# A helical minibinder against a PTS EIIB type-2 domain

The starting design was a 78-residue minibinder that laid the first two of its three helices against a PTS EIIB type-2 domain-containing protein from Bacillota. All structures and binding outcomes described here were inferred by computation, and none was measured.

Target sequence: MKKIQTVCGFGCGSSLLLRMKIQDVLKEQGLEADVFCGDVGTANATPCDAIFTSAELADRIKERASVPVIVINSFVDKKEITDKVLQYFQEEGM

Starting design: SREEEMVAQIRDLLRKFAEYVVREGIELSEREIRHVVRSIVRRFKKSMKLEGISDEEIERESREQSRELKRLLREAAN

This is the structural model for those sequences.
């Protein structure tokens, strides 16, 4: 089962919002993953299969990331989130 | 109108988020509430400005939605 980390730079509330949206997409698409909130300071040291983050943090995360980093430009855009979740699972051979 | 549709989308998202937070057993401080709402409103800000909504109206909406999220969190907890 994939472990997906959400990371936002605006406090825990935004990470929870993204987590909720990703969990909704997974349920709608019949996909399974363990989605958890992370902290920008420890994100790259925390074991996971992918990091979903904001555009504001993308460059910081990508500098040291050892896993795919998916940038979500709008946490309220269900189409963007759906498309990028599906693209991630497709690229992983799902 | 488009403005009314965007406001309705924000409110629907806030209701869903409040229910999620309560279901997960998470407590949000007032600061975290304001931050989440500001984050949501900012994500809609580009669309709001394209529809001619002023910065002042956007800030007023942010304050209103913060009060609404706080209310929804109390309702979902009870």
């Amino acid at each position: 089962m994939k472990k997906i980390q959400t990371v936002c730079g605006f406090g825990c509330g935004s990470s929870l919002l993204l987590r909720m949206k990703i969990q909704d997409v997974l349920k709608e698409q019949g996909l399974e993953a363990d989605v958890f909130c992370g902290d920008v300071g420890t994100a790259n040291a925390t074991p996971c299969d992918a990091i979903f983050t904001s555009a504001e943090l993308a460059d910081r995360i990508k500098e040291r990331a050892s896993v795919p980093v998916i940038v979500i430009n709008s946490f309220v855009d269900k189409k963007e989130i759906t498309d990028k979740v599906l693209q991630y699972f497709q690229e992983e051979g799902m | 109108s488009r403005e009314e549709e965007m406001v309705a989308q924000i409110r629907d998202l806030l209701r869903k988020f409040a229910e999620y937070v309560v279901r997960e057993g998470i407590e949000l401080s007032e600061r975290e509430i304001r931050h989440v709402v500001r984050s949501i409103v900012r994500r809609f800000k580009k669309s709001m400005k394209l529809e001619g909504i002023s910065d002042e109206e956007i800030e007023r909406e942010s304050r209103e939605q913060s009060r609404e999220l706080k209310r929804l969190l109390r309702e979902a907890a009870n």

From the binder's first helix, Leu13, Lys16, Phe17 and Tyr20 covered a hydrophobic patch formed by target Leu16, Leu17 and Met20. Lys16 also made a salt bridge with target Asp24, and Tyr20 a hydrogen bond to target Gln23. The second helix ran past target Gly13 and Ser14 to the loop carrying target Val76, which met binder Ile40, Arg43 and Phe44. Each variant was compared with the best design up to that point, termed the parent sequence.

## The two contact helices

The first variant combined histidine 35 to tryptophan, serine 39 to histidine and arginine 43 to asparagine. The modelled interface was essentially unchanged, and the parent sequence was retained. Trp35 reached target Cys8, Phe10 and Ser14, while position 39 exchanged a hydrogen bond to target Ser14 for contact with Phe75. Asn43 rested on target Ser74 but lacked the arginine's links to Glu56, Asn73 and Val76, so gains and losses may have cancelled.

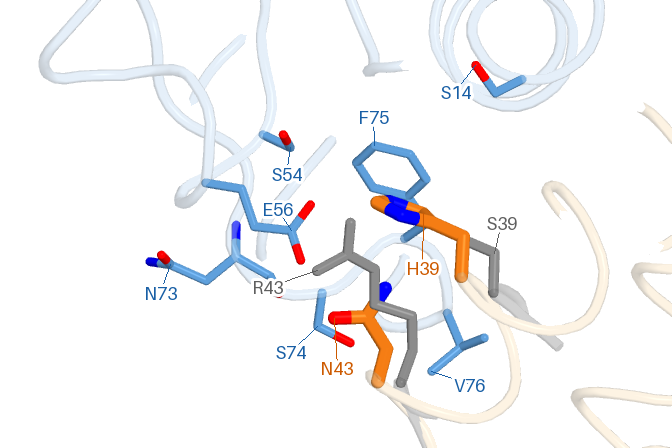
Arginine 43 to asparagine and serine 39 to histidine, with old side chains in gray, new ones in orange and target residues, including Ser14, Glu56 and Phe75, in blue. Dashes in these pictures mark polar contacts in a single prediction; some don't hold up in repeat predictions, and the text doesn't count them.

With leucine 13 to valine, glutamate 24 to aspartate and isoleucine 40 to glutamine, the modelled interface deteriorated sharply, and the binder could not be placed reliably. Leu13 and Ile40 had both touched target Leu17 and Val76. Shortening one and making the other polar plausibly disrupted this cluster, although the edit at position 24, near target Arg19, could also have been responsible.

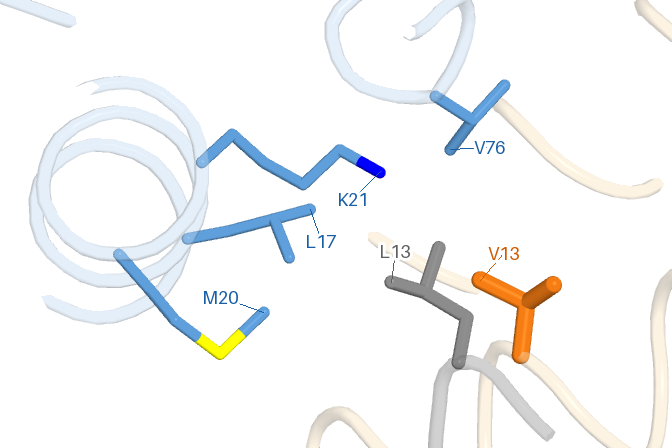
Leucine 13 to valine, superimposed on the parent pose, with target Leu17, Met20, Lys21 and Val76.

Changing phenylalanine 17 to isoleucine made the modelled interface deteriorate severely. The ring had spanned target Leu16, Leu17 and Met20, and without it no dependable binding mode emerged. Isoleucine is also hydrophobic, so the difference probably lay in the reach and flat shape of an aromatic side chain.

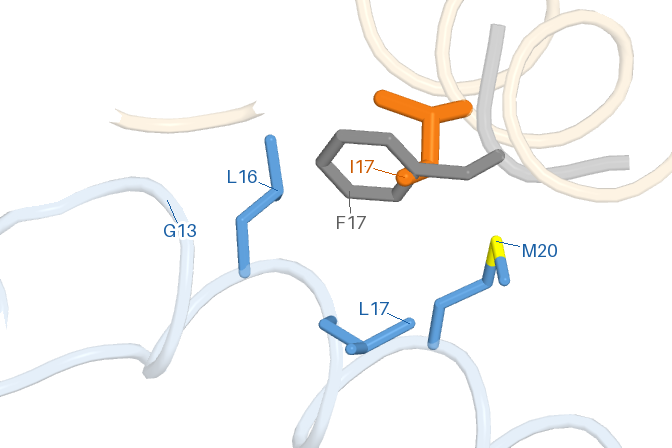
Phenylalanine 17 to isoleucine beside target Gly13, Leu16, Leu17 and Met20.

The edit of tyrosine 20 to alanine caused the modelled interface to deteriorate and left the binder's placement uncertain. A methyl group presumably could replace neither the ring's contact with target Met20 nor the hydrogen bond to Gln23.

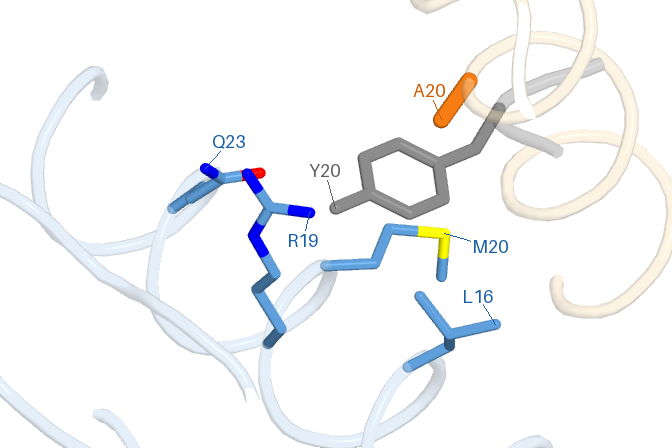
Tyrosine 20 to alanine, overlaid on the parent pose near target Met20 and Gln23.

With serine 39 to leucine, the modelled interface improved, and this variant became the parent sequence. Serine's hydrogen bond to target Ser14 gave way to glancing contacts with Ser14, Leu17 and Phe75. A nonpolar side chain may have better suited these partly hydrophobic surroundings, since a hydrogen bond earns little when water can supply an equivalent, though such light contacts offered only a partial explanation.

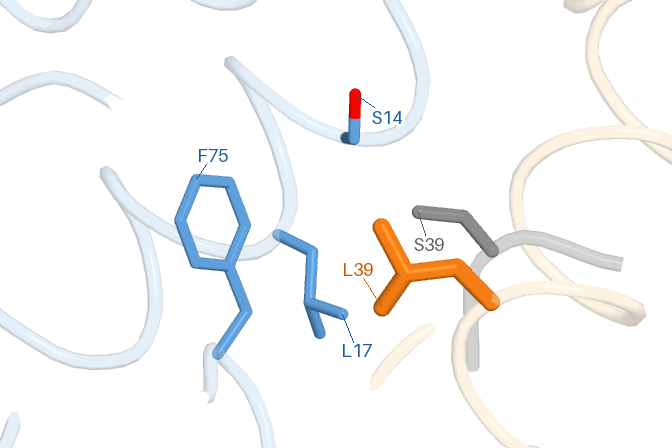
Serine 39 to leucine among target Ser14, Leu17 and Phe75.

## Beyond the edge of the interface

After the edit of arginine 71 to glutamate, in the third helix, the modelled interface deteriorated greatly. Neither residue made a persistent contact with the target, so the contacts did not explain the effect of this charge reversal.

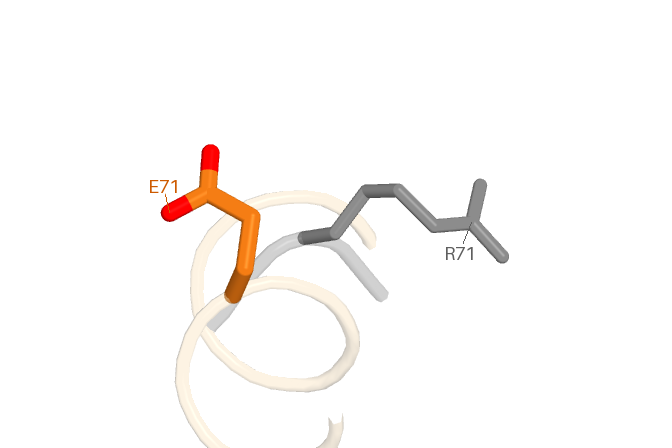
Arginine 71 to glutamate, with the parent binder overlaid on the new pose and no target residue nearby.

Replacing serine 54 with threonine in a binder loop made the modelled interface deteriorate. Neither side chain engaged the target, and a hydrogen bond gained between binder Arg43 and the backbone of target Asn73 did not account for the decline.

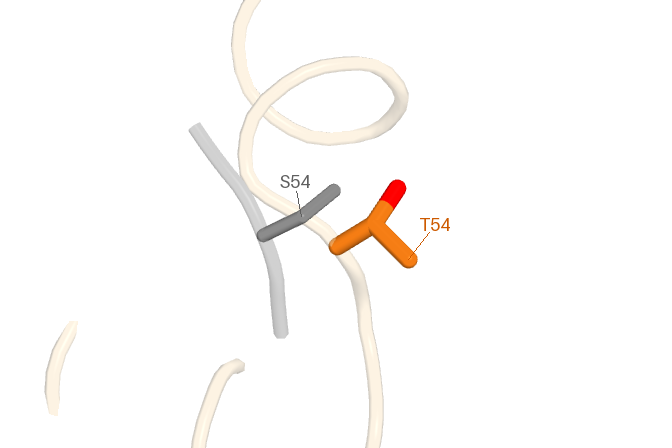
Serine 54 to threonine, with no target residue close enough to show.

## The helical face and its connecting loop

When tyrosine 20 to serine was combined with leucine 28 to lysine and histidine 35 to lysine, the modelled interface deteriorated steeply and no clear pose remained. Tyr20 had contacted target Leu16, Met20 and Gln23, and Leu28 had grazed Leu16. Binder His35 had lain against target Phe10 and hydrogen-bonded to its backbone. Both the loss of two rings and the new charges near nonpolar surface may have contributed.

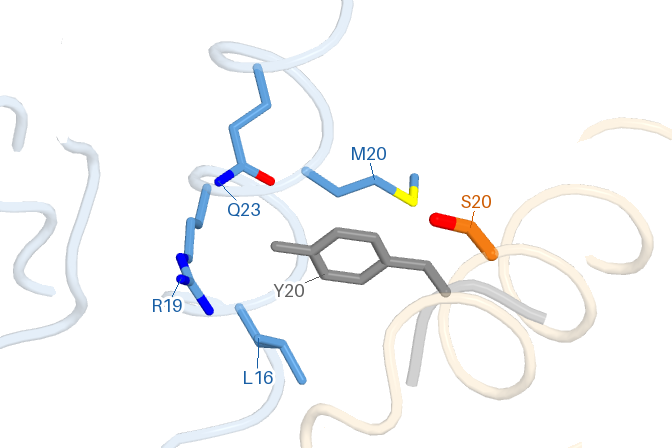
Tyrosine 20 to serine, placed on the parent pose beside target Leu16, Met20 and Gln23.

Glutamate 24 to aspartate was then made alone, and the modelled interface deteriorated markedly. The salt bridge to target Arg19 survived, but binder Phe44 lost target Val76, while binder Glu32 and Arg42 gained polar links to target Cys12 and Glu56, respectively. Holding the bridge with a side chain one methylene shorter may have shifted the whole binder.

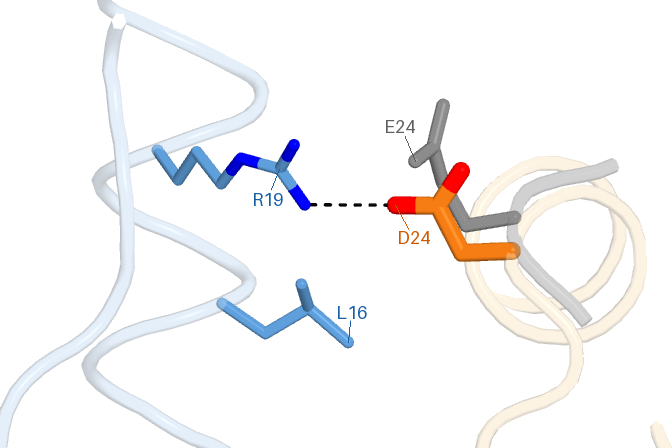
Glutamate 24 to aspartate beside target Leu16 and Arg19.

A variant carrying glutamate 24 to aspartate, leucine 28 to glutamine and valine 36 to lysine showed a large deterioration of the modelled interface, with no reliable placement. Val36 had sat against target Gly13 and Leu17, where a long, charged lysine would probably fit poorly. Its share was uncertain, because the aspartate had already been damaging alone.

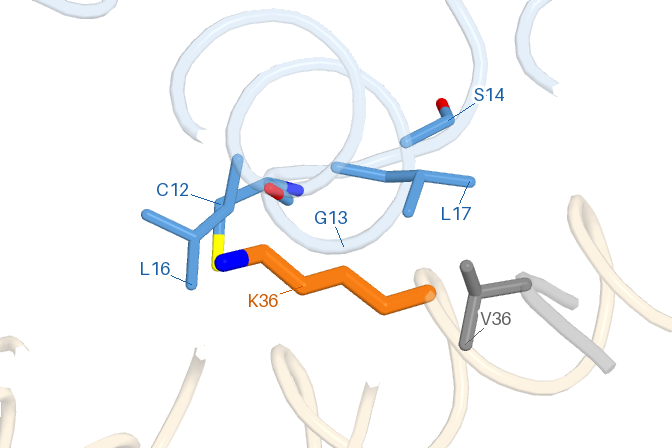
Valine 36 to lysine, superimposed on the parent pose near target Gly13, Ser14 and Leu17.

Together, glutamate 24 to valine, isoleucine 26 to arginine and phenylalanine 44 to leucine made the modelled interface deteriorate severely, leaving the pose unresolved. The edits removed the charge paired with target Arg19, put a charge where isoleucine had covered target Leu16, and shrank the side chain facing target Val76. Any of these could have mattered.

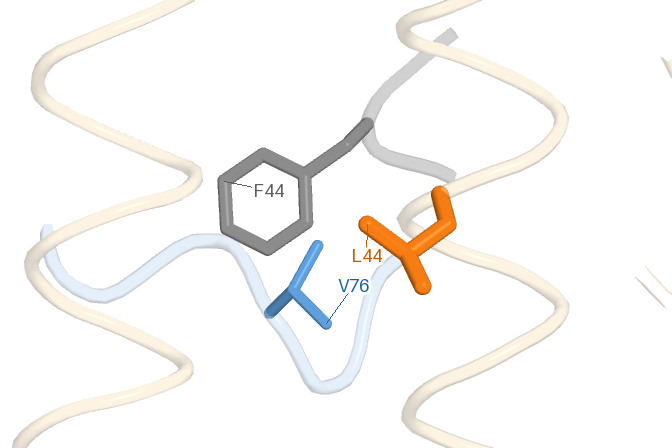
Phenylalanine 44 to leucine, overlaid on the parent pose opposite target Val76.

## Around target Leu17 and the Phe75 loop

The edit of isoleucine 40 to leucine led the modelled interface to deteriorate. Leucine kept the contact with target Leu17 and added Ser14, while binder Ile10 and Leu13 reached target Val76 and Lys21, respectively. Extra contacts thus did not guarantee a better fit, and isoleucine's branching close to the backbone may have matched this site more closely.

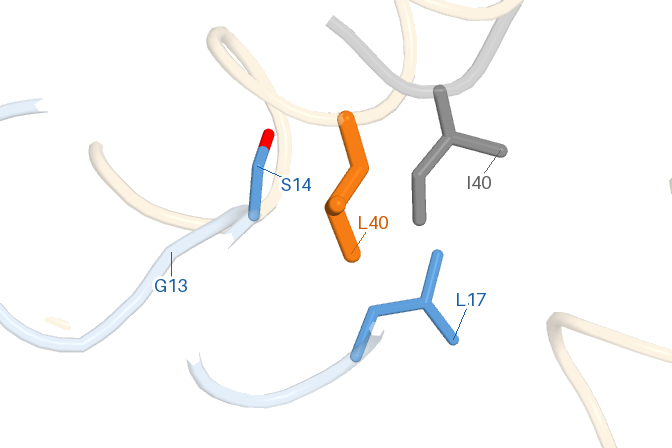
Isoleucine 40 to leucine near target Gly13, Ser14 and Leu17, with the parent binder overlaid on the new pose.

With isoleucine 40 to glutamate, the modelled interface deteriorated sharply and no convincing complex was predicted. The likely cost was burying a carboxylate where isoleucine had met target Leu17, consistent with the earlier variant that included glutamine here.

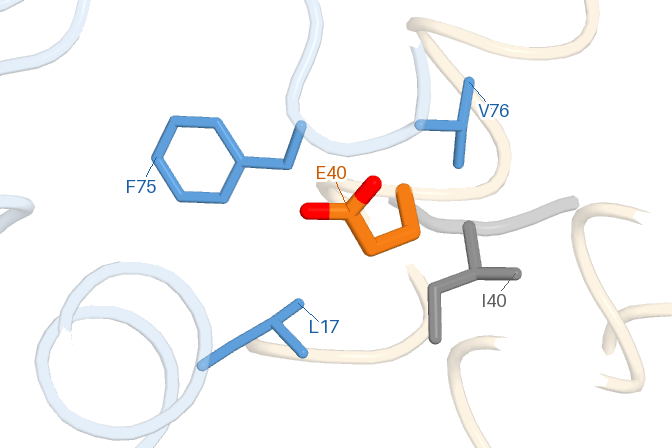
Isoleucine 40 to glutamate beside target Leu17, Phe75 and Val76.

Phenylalanine 17 to tyrosine, glutamate 30 to arginine and arginine 43 to glutamine were made together. The modelled interface improved greatly, and all three entered the parent sequence. Tyr17 preserved the ring's contacts with target Leu16, Leu17 and Met20 and added a hydrogen bond to the Gly13 backbone. Whereas Arg43 had touched only target Val76 in the parent, Gln43 lay along Ser74, Phe75 and Val76 and hydrogen-bonded to the Phe75 backbone. Position 30 made no lasting contact before or after.

Elsewhere, binder Glu32 gained a hydrogen bond to the target Cys12 backbone, Val36 reached target Ser14, and Leu13 left target Val76. The new backbone bonds may have anchored both helices, but no single edit could be credited.

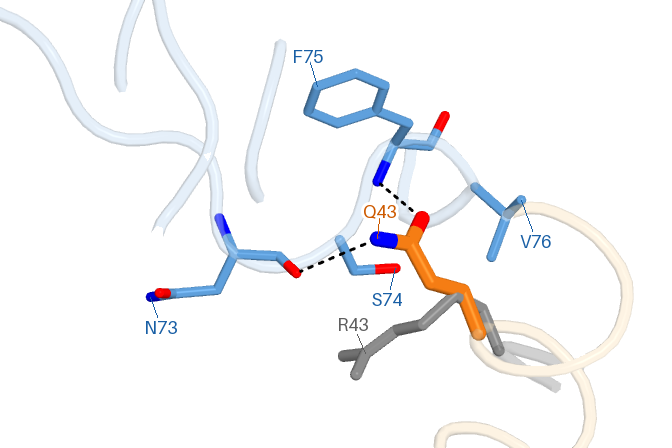
Arginine 43 to glutamine alongside target Asn73, Ser74, Phe75 and Val76.

## The first helix and the surroundings of target Gly13

Changing leucine 28 to asparagine made the modelled interface deteriorate steeply, and the pose became uncertain. Leu28 had only brushed target Cys12, Gly13 and Leu16, which hardly explained so large an effect. Its nonpolar side chain may also have supported the loop between the contact helices.

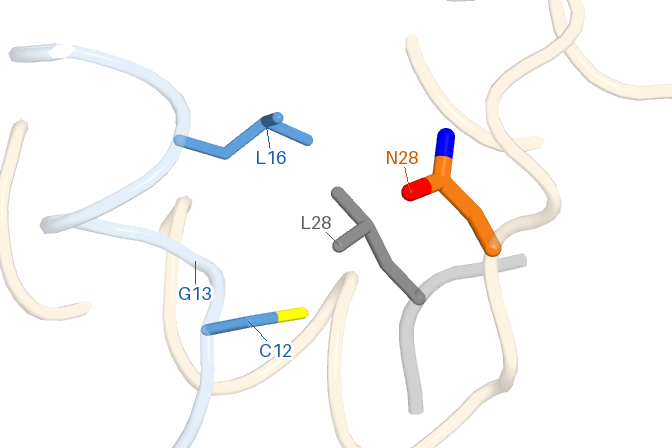
Leucine 28 to asparagine, set on the parent pose near target Cys12, Gly13 and Leu16.

Glutamate 4 to aspartate left the modelled interface about the same and was not carried forward. Neither acid consistently touched the target, and binder Gln43 lost its packing against target Phe75 without evident cost.

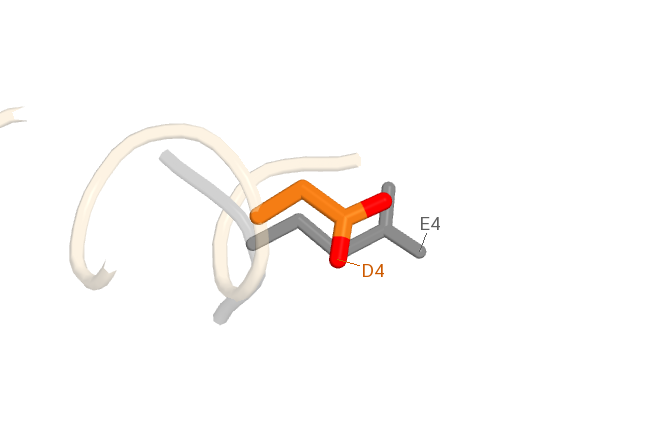
Glutamate 4 to aspartate, with no target residue in range.

Under the combination of tyrosine 17 to isoleucine, glutamate 32 to tyrosine and valine 36 to serine, the modelled interface deteriorated greatly and lacked a trustworthy pose. Tyr17 and Glu32 had bonded to the target backbone at Gly13 and Cys12, and Val36 had covered target Gly13, Ser14 and Leu17. Losing the ring at position 17 might have sufficed, given the earlier effect of isoleucine alone.

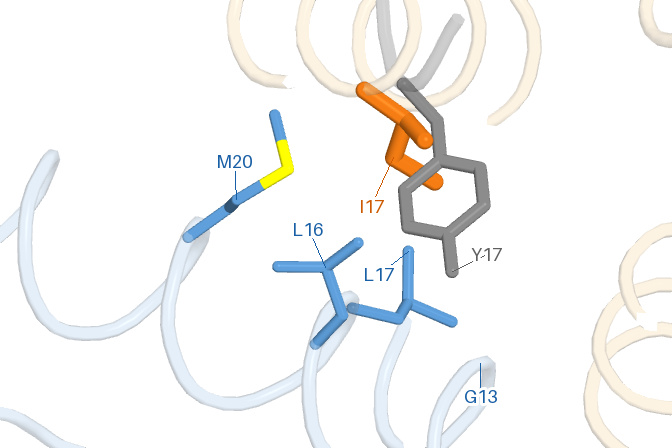
Tyrosine 17 to isoleucine facing target Gly13, Leu16, Leu17 and Met20.

With tyrosine 20 to leucine, the modelled interface deteriorated. Leucine still met target Leu16 and Met20 but lost both the packing and the hydrogen bond with Gln23, and binder Gln43 no longer packed against target Phe75. As with alanine, the result suggested that tyrosine's reach and polar tip were useful here.

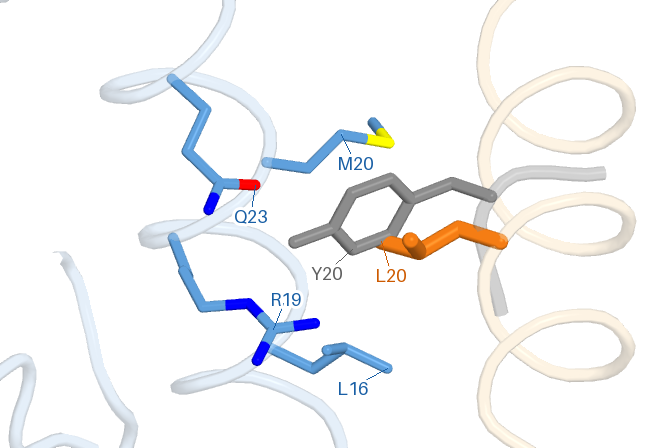
Tyrosine 20 to leucine beside target Leu16, Arg19, Met20 and Gln23.

## The interface as a whole

The best design carried phenylalanine 17 to tyrosine, glutamate 30 to arginine, serine 39 to leucine and arginine 43 to glutamine. Its modelled interface was confidently predicted and had improved greatly over the start.

Best design: SREEEMVAQIRDLLRKYAEYVVREGIELSRREIRHVVRLIVRQFKKSMKLEGISDEEIERESREQSRELKRLLREAAN

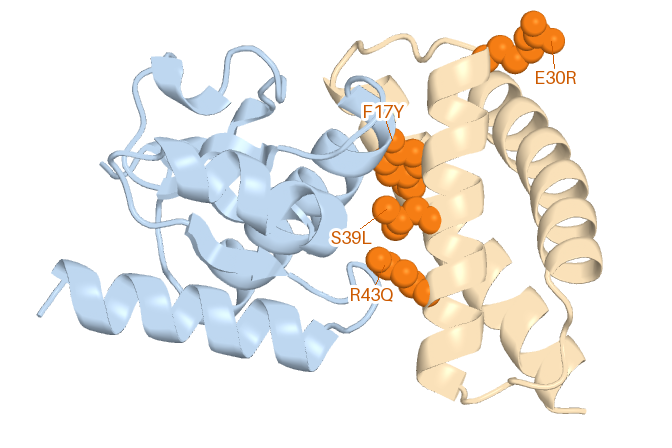
The whole complex, with the target in pale blue, the binder in pale orange and side chains that differ from the start as orange spheres.

On the binder's first helix, the predictions favored aromatic residues at positions 17 and 20 over target Leu16, Leu17 and Met20, with tyrosines also able to bond to target Gly13 and Gln23. Binder Leu13 extended this nonpolar face, and Lys16 and Glu24 flanked it with salt bridges to target Asp24 and Arg19.

In the loop and second helix, they favored leucine at positions 28 and 39 and isoleucine at 40. Ile26, Val36 and Phe44 completed the hydrophobic surface, and Gln43 followed the target's Phe75 loop, although these positions were edited only in combination. The changes to avoid, according to the predictions, were aliphatic replacements for either tyrosine, a shorter acid at position 24, and polar or charged residues at 28 and 40. Even positions away from the target, such as binder Ser54 and Arg71, could not be assumed free to vary.